Scientist: The target is a STAS domain-containing protein from Oceanospirillaceae.

Target sequence: MSVPTLTADGSNRALLRGDLTLATVTPLARRGCCLISAAEDSWTVDMSGVEQVSSAAVALLLNWYRYCQQRELTLSIVAMPERLRPILAISDLQPLFEPLLTPSQ

Starting minibinder sequence: MKFDEDDFLLLDDLEDEKNNTYYIFFSEKKGSFYFIKNDKVYRLDEDGRNPEVYESIEEFIKEFENFEEVLKEYLQ

A model of the two together, with the target as the first chain:
């Protein structure tokens, strides 16, 4: 199991790496909320370094979405792992997430 | 089927700009996430496989009696 990290990359952006499991998402949620508190207008999470994902990753992203919403920030998600798309589809969350996504190119 | 009333953990709840409500629960005993959008429940295991869909919360709680007590606090 790769220990996940969320590292600030400027005031409006963070790099997420590692495995997103139930055991690992709670500290990440809190870390992200701290970073979001310092952001203005938008906050971007780059997921290109994420390795394993699970349904917990969806919960993590929803937590950050809620916190951004409360602060009137726009959440943007770069390079969301394709593995999460089926999870979003079968939980009917795809319409919520689709506007937030940016491919890594 | 009954859950132990300490089995469900509310992970988050939110409302979007279109007034859709979302609740996310996890059951450690079942190893399952429960994504609730408005009144519909989507059960997923931790890997997001073997989904089950309940067309309403009322239908869902018929199988998980103790879950209703957890939800009453959040479904008003």

Colleague: Every structure and binding outcome here is a computed prediction, not a measurement.

Scientist: The first mutant has L14→K and F26→M. Binder L14, on strand 1, rests against target L62, Y65 and R66, and F26, on strand 2, meets target L22. Is binding predicted to improve on the start?

Colleague: No, it declines, and the model finds no reliable pose. A charge in place of leucine may suit that nonpolar contact poorly, though the methionine could also contribute.

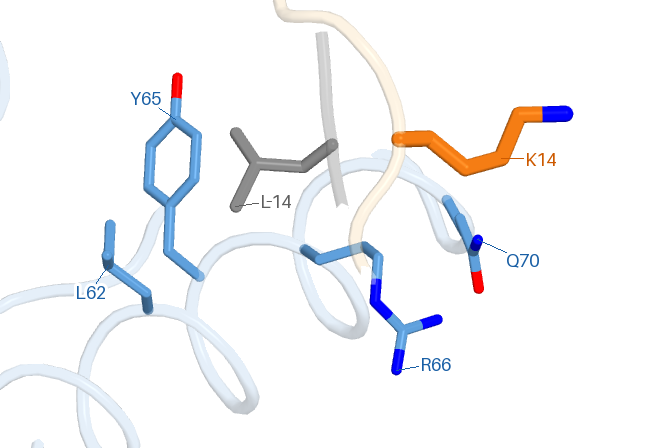
L14→K overlaid on the earlier pose near target L62, Y65 and R66, with the old side chain gray, the new one orange and target residues blue. Each close-up shows one of several predicted models, with close polar atoms joined by dashes; the discussion ignores those that don't recur across predictions.

Scientist: Is L14→R with F33→Y worth pursuing? Besides the leucine, it replaces a strand 3 ring that lies against target L22, S55 and A56.

Colleague: No, it is predicted to bind far worse, with no dependable placement. Position 14 again takes a charge, and the added hydroxyl at 33 may be costly to bury.

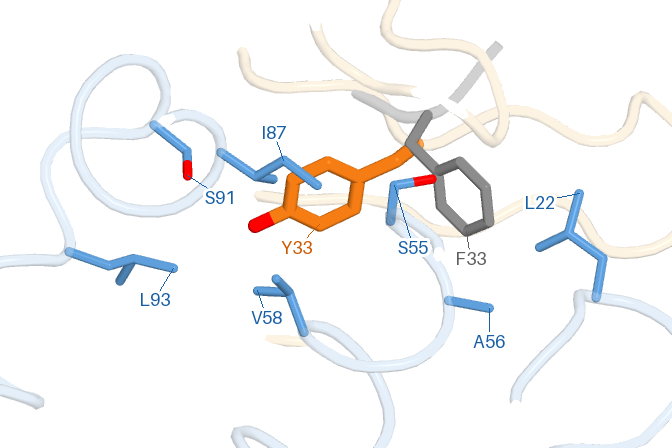
F33→Y among target L22, S55, A56 and V58.

Scientist: Should D12→G with D16→N, both on strand 1, count as a gain? Binder D12 hydrogen-bonds to target N63 and forms a salt bridge with R66, while binder D16 only grazes target Y65, Q69 and L96.

Colleague: No, the predicted loss is large, and the pose is uncertain. Glycine removes the side chain behind those bonds and may also loosen the strand.

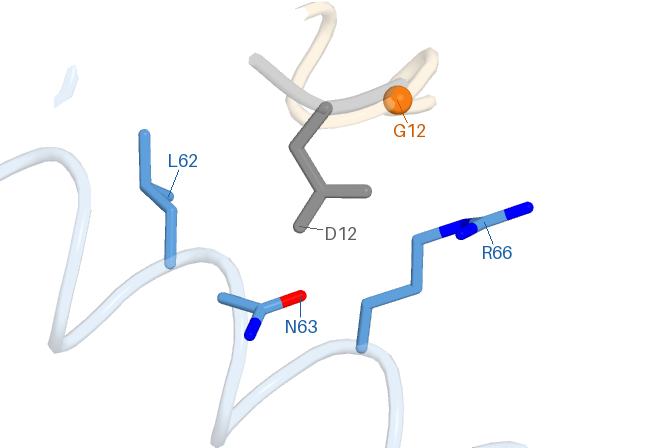
D12→G beside target L62, N63 and R66.

Scientist: F33→M removes the ring next to target L22, and D47→Y changes a loop residue whose backbone hydrogen-bonds to target R83. Does the pair improve binding?

Colleague: No, predicted binding falls, and no clear pose emerges. Flexible methionine may be a poor substitute for a flat ring, but the loop substitution clouds that reading.

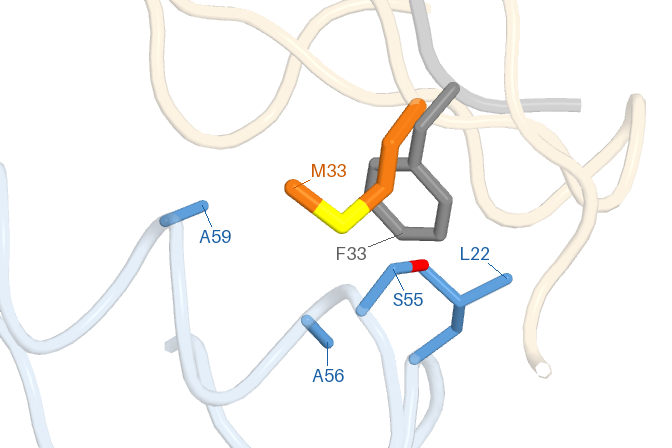
F33→M near target L22, S55 and A56.

Scientist: Is D6→K with F26→Y worth keeping? Binder D6 sits in a loop with no lasting target contact, and F26 touches target L22.

Colleague: Yes, it is predicted to bind better and becomes the best design so far. Binder K6 makes no stable contact, and Y26 still meets target L22. Target L62 gains a contact with binder F35 but loses one with L14, and binder D12 and I24 lose some packing too. These shifts don't clearly explain the gain.

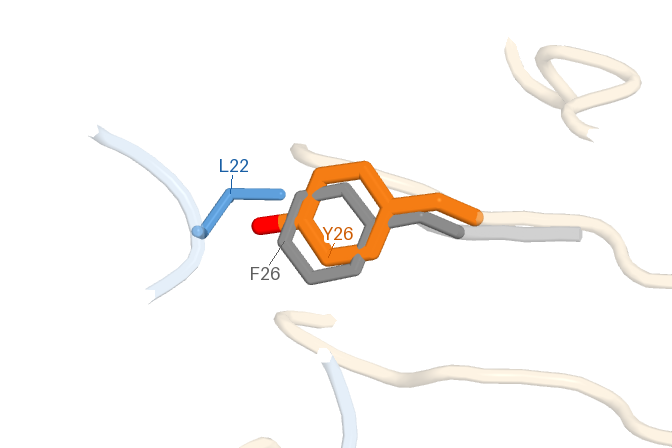
F26→Y next to target L22.

Scientist: On that new background, is I24→F with the reversal Y26→F a gain? These strand 2 residues touch target L62 and L22, respectively.

Colleague: No, it loses predicted binding. The pose shifts, and neither phenylalanine holds a steady contact. Binder F33 reaches target V58 and A59, but binder L14 leaves target Y65 and R66. A ring at 24 may be too bulky, although undoing Y26 could matter too.

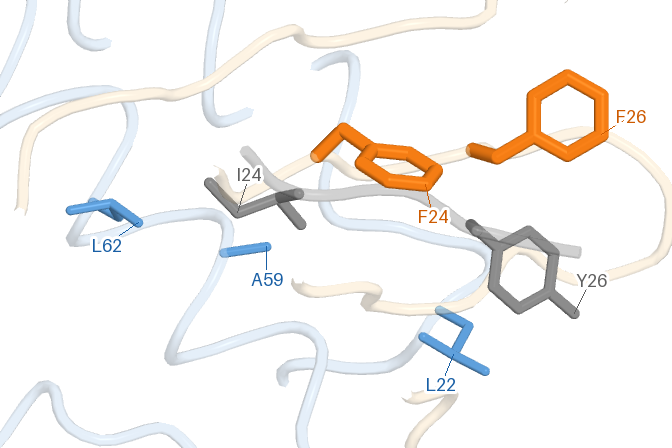
I24→F and Y26→F with target L22, A59 and L62.

Scientist: Does D12→T with L14→I improve on the best design so far? There, binder D12 bonds to target N63 and R66, and binder L14 leans on target Y65 and R66.

Colleague: No, modelled binding declines. Binder T12 keeps the hydrogen bond and touches target L62, while I14 keeps leucine's partners. The salt bridge to target R66 passes to binder D13, and binder L11 engages target A59 and N63. However, the backbone of binder E15 loses its bond to target Q69, so the strand may sit less well.

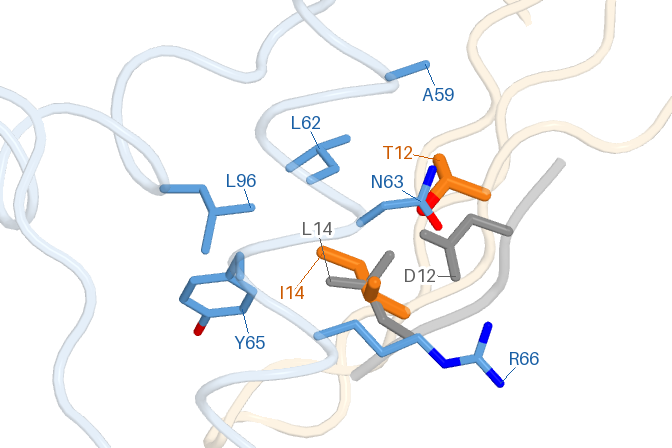
L14→I and D12→T facing target L62, N63, Y65 and R66.

Scientist: Is F33→Y with E46→Y worth pursuing? Binder F33 covers target L22, S55 and A56, and binder E46, in the loop after strand 4, shares a backbone-to-backbone hydrogen bond with that serine.

Colleague: No, it is expected to bind far worse, and it has no convincing pose. Both substitutions add bulk around target S55, where there may be little room.

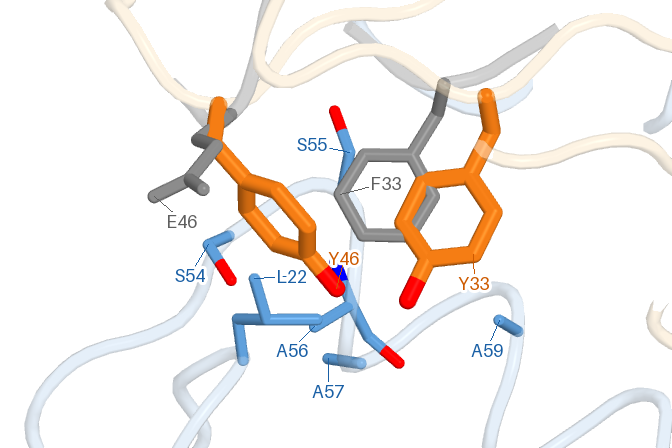
E46→Y and F33→Y overlaid on the earlier pose near target L22, S54, S55 and A56.

Scientist: Should F33→Y count as a gain when paired with Y22→F? Binder Y22, on strand 2, lies against target L93 and L96.

Colleague: No, predicted binding drops sharply, again without a reliable pose. All three mutants carrying F33→Y fare badly, which suggests the hydroxyl is unwelcome, though each has a second substitution.

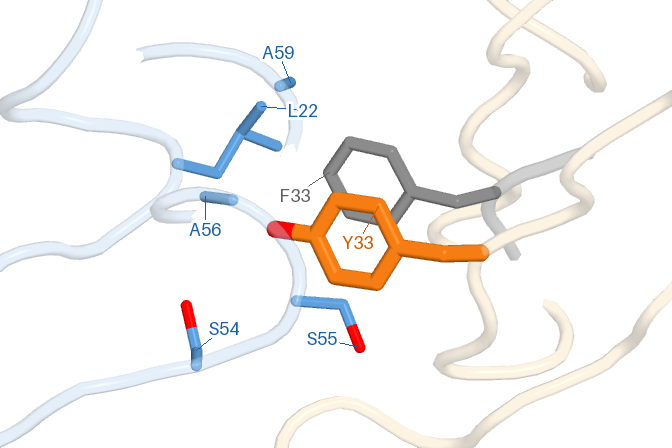
F33→Y beside target L22, S55, A56 and A59.

Scientist: Does E46→D with D47→P improve binding? Binder E46 makes that backbone bond to target S55, while D47 now only brushes target S55 and I87.

Colleague: No, computed binding declines steeply, and the placement is unresolved. Proline restricts the backbone and aspartate favors different conformations from glutamate, so the loop may lose the shape that meets the serine.

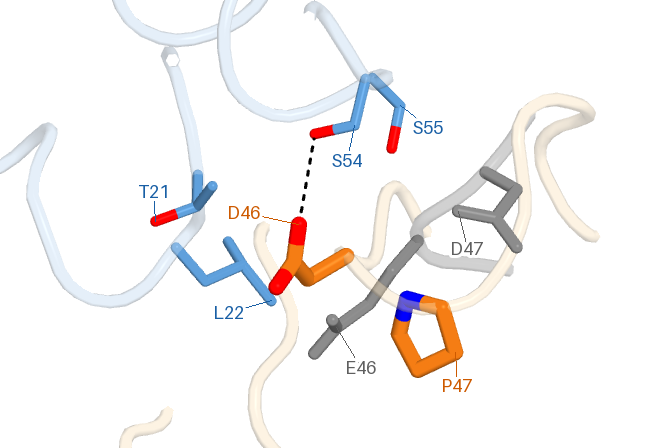
E46→D and D47→P near target L22, S54 and S55.

Scientist: Is Y42→T with P51→I worth taking further? Binder Y42, on strand 4, spans target I90, S91 and D92, and the binder's loop residue P51 also touches that isoleucine.

Colleague: Not for binding, which is predicted to be about the same, so neither is kept. Binder T42 touches target I90 and S91 and hydrogen-bonds to the I90 backbone, while binder I51 hardly reaches the target. New contacts from binder K40 to target I90 and D92 may offset those lost here and at target S55.

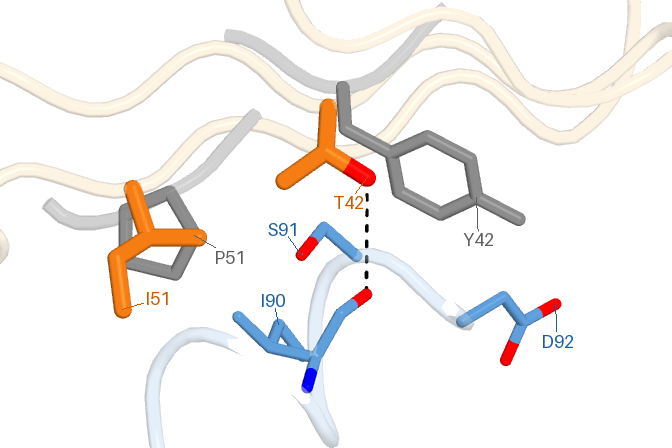
Y42→T and P51→I with target I90, S91 and D92.

Scientist: Is F33→M with E46→K a gain? Both original residues meet target S55, one through its ring and the other through its backbone.

Colleague: No, it shows a large predicted loss and no trustworthy pose. Losing the ring, reversing the loop residue's charge, or both may unsettle this part of the interface.

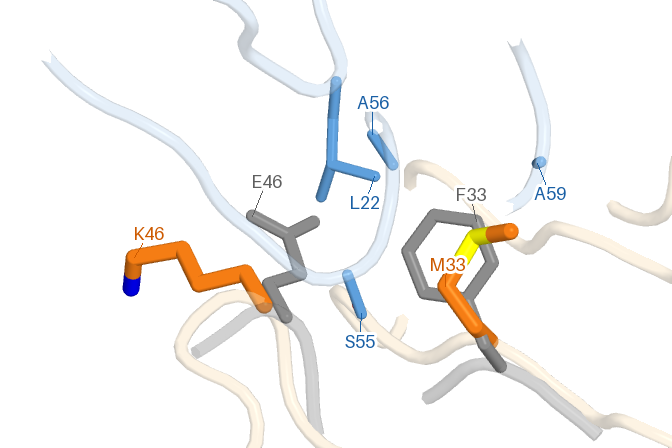
F33→M and E46→K near target L22, S55 and A56.

Scientist: Does D12→V with D13→G improve on the best design so far? Binder D12 has its hydrogen bond to target N63 and salt bridge to R66, whereas binder D13 only skims that arginine.

Colleague: Yes, predicted binding improves, and both substitutions carry forward. Binder V12 nestles against target A59, L62 and N63, while G13 stays marginal. Binder L11 now touches target L22 and A59 and bonds to N63 through its backbone. Nonpolar, strand-favoring valine may fit this helix face better than aspartate, glycine or threonine, but its effect can't be separated from that of G13.

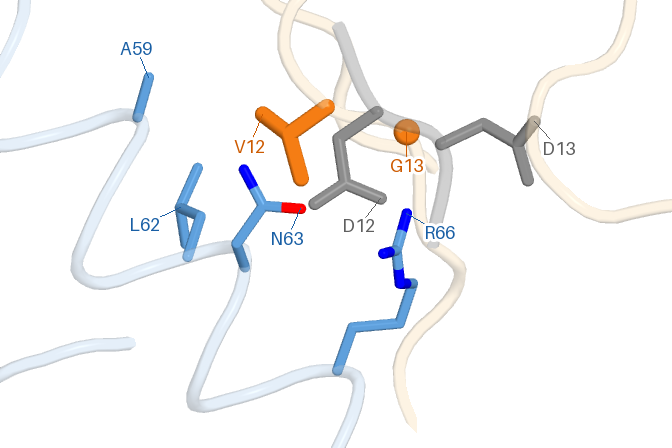
D12→V and D13→G facing target A59, L62, N63 and R66.

Scientist: Is adding I24→V and D47→E worthwhile? In this design, binder I24 contacts target V58, A59 and L62, and binder D47 lightly touches target S55 and I87.

Colleague: Yes, it is modelled to bind better and becomes the best design so far. Binder V24 keeps only target A59, E47 remains peripheral, and binder E46 loses one backbone hydrogen bond to target S55. The contacts don't account for the improvement.

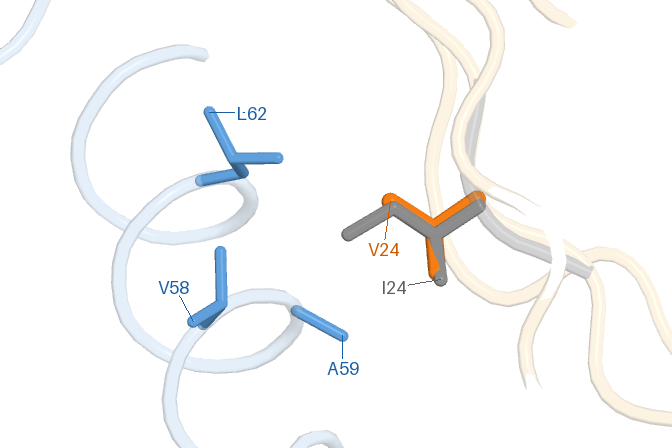
I24→V beside target V58, A59 and L62.

Scientist: Should K37→Y with Q76→T be considered a gain? Binder K37, on strand 3, forms a salt bridge with target D92 and hydrogen-bonds to its backbone. The binder's terminal Q76 just grazes target Q70.

Colleague: No, predicted binding is far weaker. Binder Y37 lies against target D92 and L93 and bonds to their backbones and that of S91, while binder T76 has no lasting contact. The missing salt bridge may outweigh those additions.

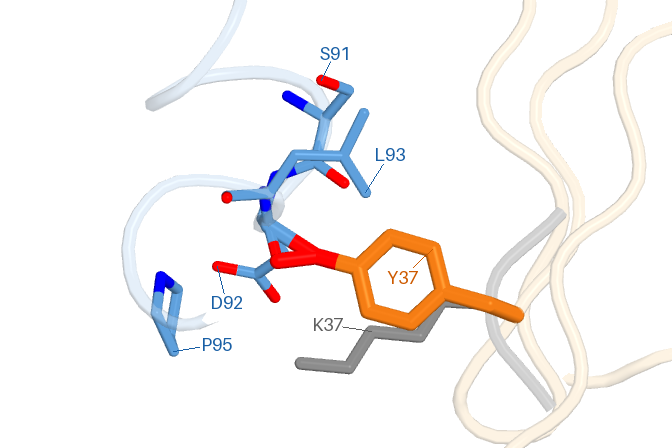
K37→Y near target S91, D92 and L93.

Scientist: Does binding improve if K37→Y comes with E47→Q instead? That replaces the lysine paired with target D92 and the glutamate at the edge of target S55 and I87.

Colleague: No, the predicted decline is again large. Binder Y37 touches target D92 and L93, and the backbone of binder Q47 bonds to target R83. In both mutants, binder Y42 gains a hydrogen bond to target D92, which apparently can't replace the charge pairing.

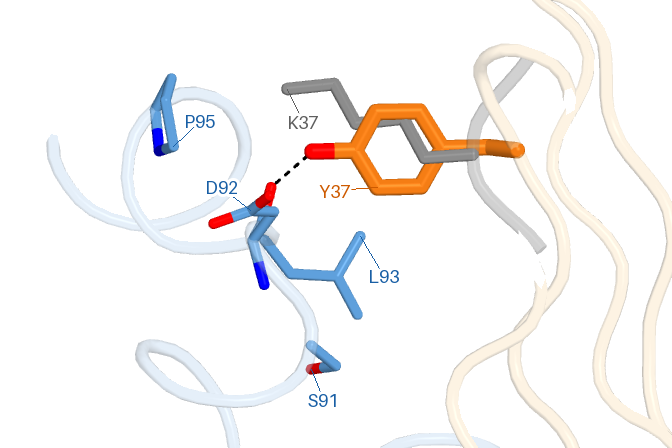
K37→Y with target S91, D92, L93 and P95.

Scientist: Is E47→Q worth pursuing with L11→F? Binder L11, on strand 1, rests on target A59, and its backbone bonds to target N63.

Colleague: No, it is predicted to bind worse. Binder F11 keeps both interactions and Q47 makes little contact, but binder L14 loses target L62 and binder F33 loses target L22. The larger ring may disturb nearby packing, or the lost charge at 47 may matter.

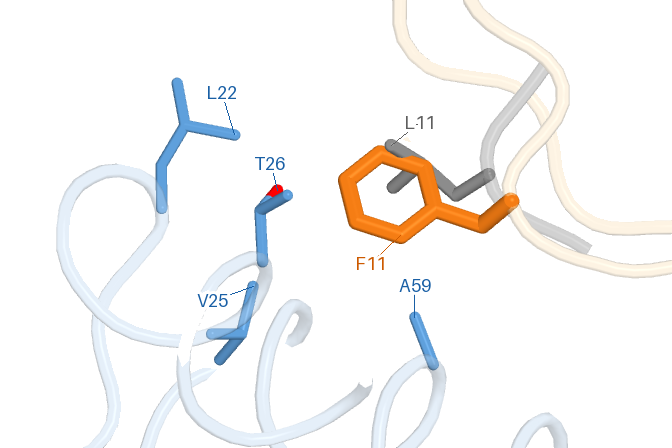
L11→F among target L22, V25, T26 and A59.

Scientist: Which design is best overall?

Colleague: The one carrying D6→K, D12→V, D13→G, I24→V, F26→Y and D47→E. It is predicted to bind far better than the start, with a confidently modelled interface.

Final sequence: MKFDEKDFLLLVGLEDEKNNTYYVFYSEKKGSFYFIKNDKVYRLDEEGRNPEVYESIEEFIKEFENFEEVLKEYLQ

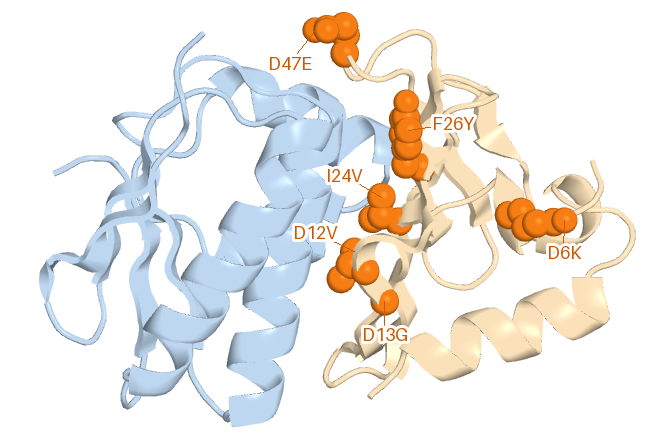
The final complex, with the target pale blue, the binder pale orange and side chains that differ from the start as orange spheres.

Scientist: So what does this target want from a binder?

Colleague: The predictions favor a largely nonpolar sheet laid across its helices. Aliphatic binder residues L11, V12, L14 and V24 cover the target helix from A59 to R66. Binder rings Y26 and F33 meet target L22, while binder Y22, F35 and Y42 cover the target stretch from I90 to L96, helped by binder L44 and P51. Threonine at 42 appears tolerated alongside isoleucine at 51.

For polar contacts, they favor lysine at binder position 37 opposite target D92, plus backbone hydrogen bonds from strand 1 to target N63 and Q69 and from the binder's 45–48 loop to target S55.

They disfavor binders with a positive charge at 14, phenylalanine at 11 or 24, tyrosine or methionine at 33, tyrosine at 37, replacements for E46, or proline at 47. Since every substitution comes paired with another, these preferences remain inferences, best supported where they recur, at 14, 33, 37 and 46.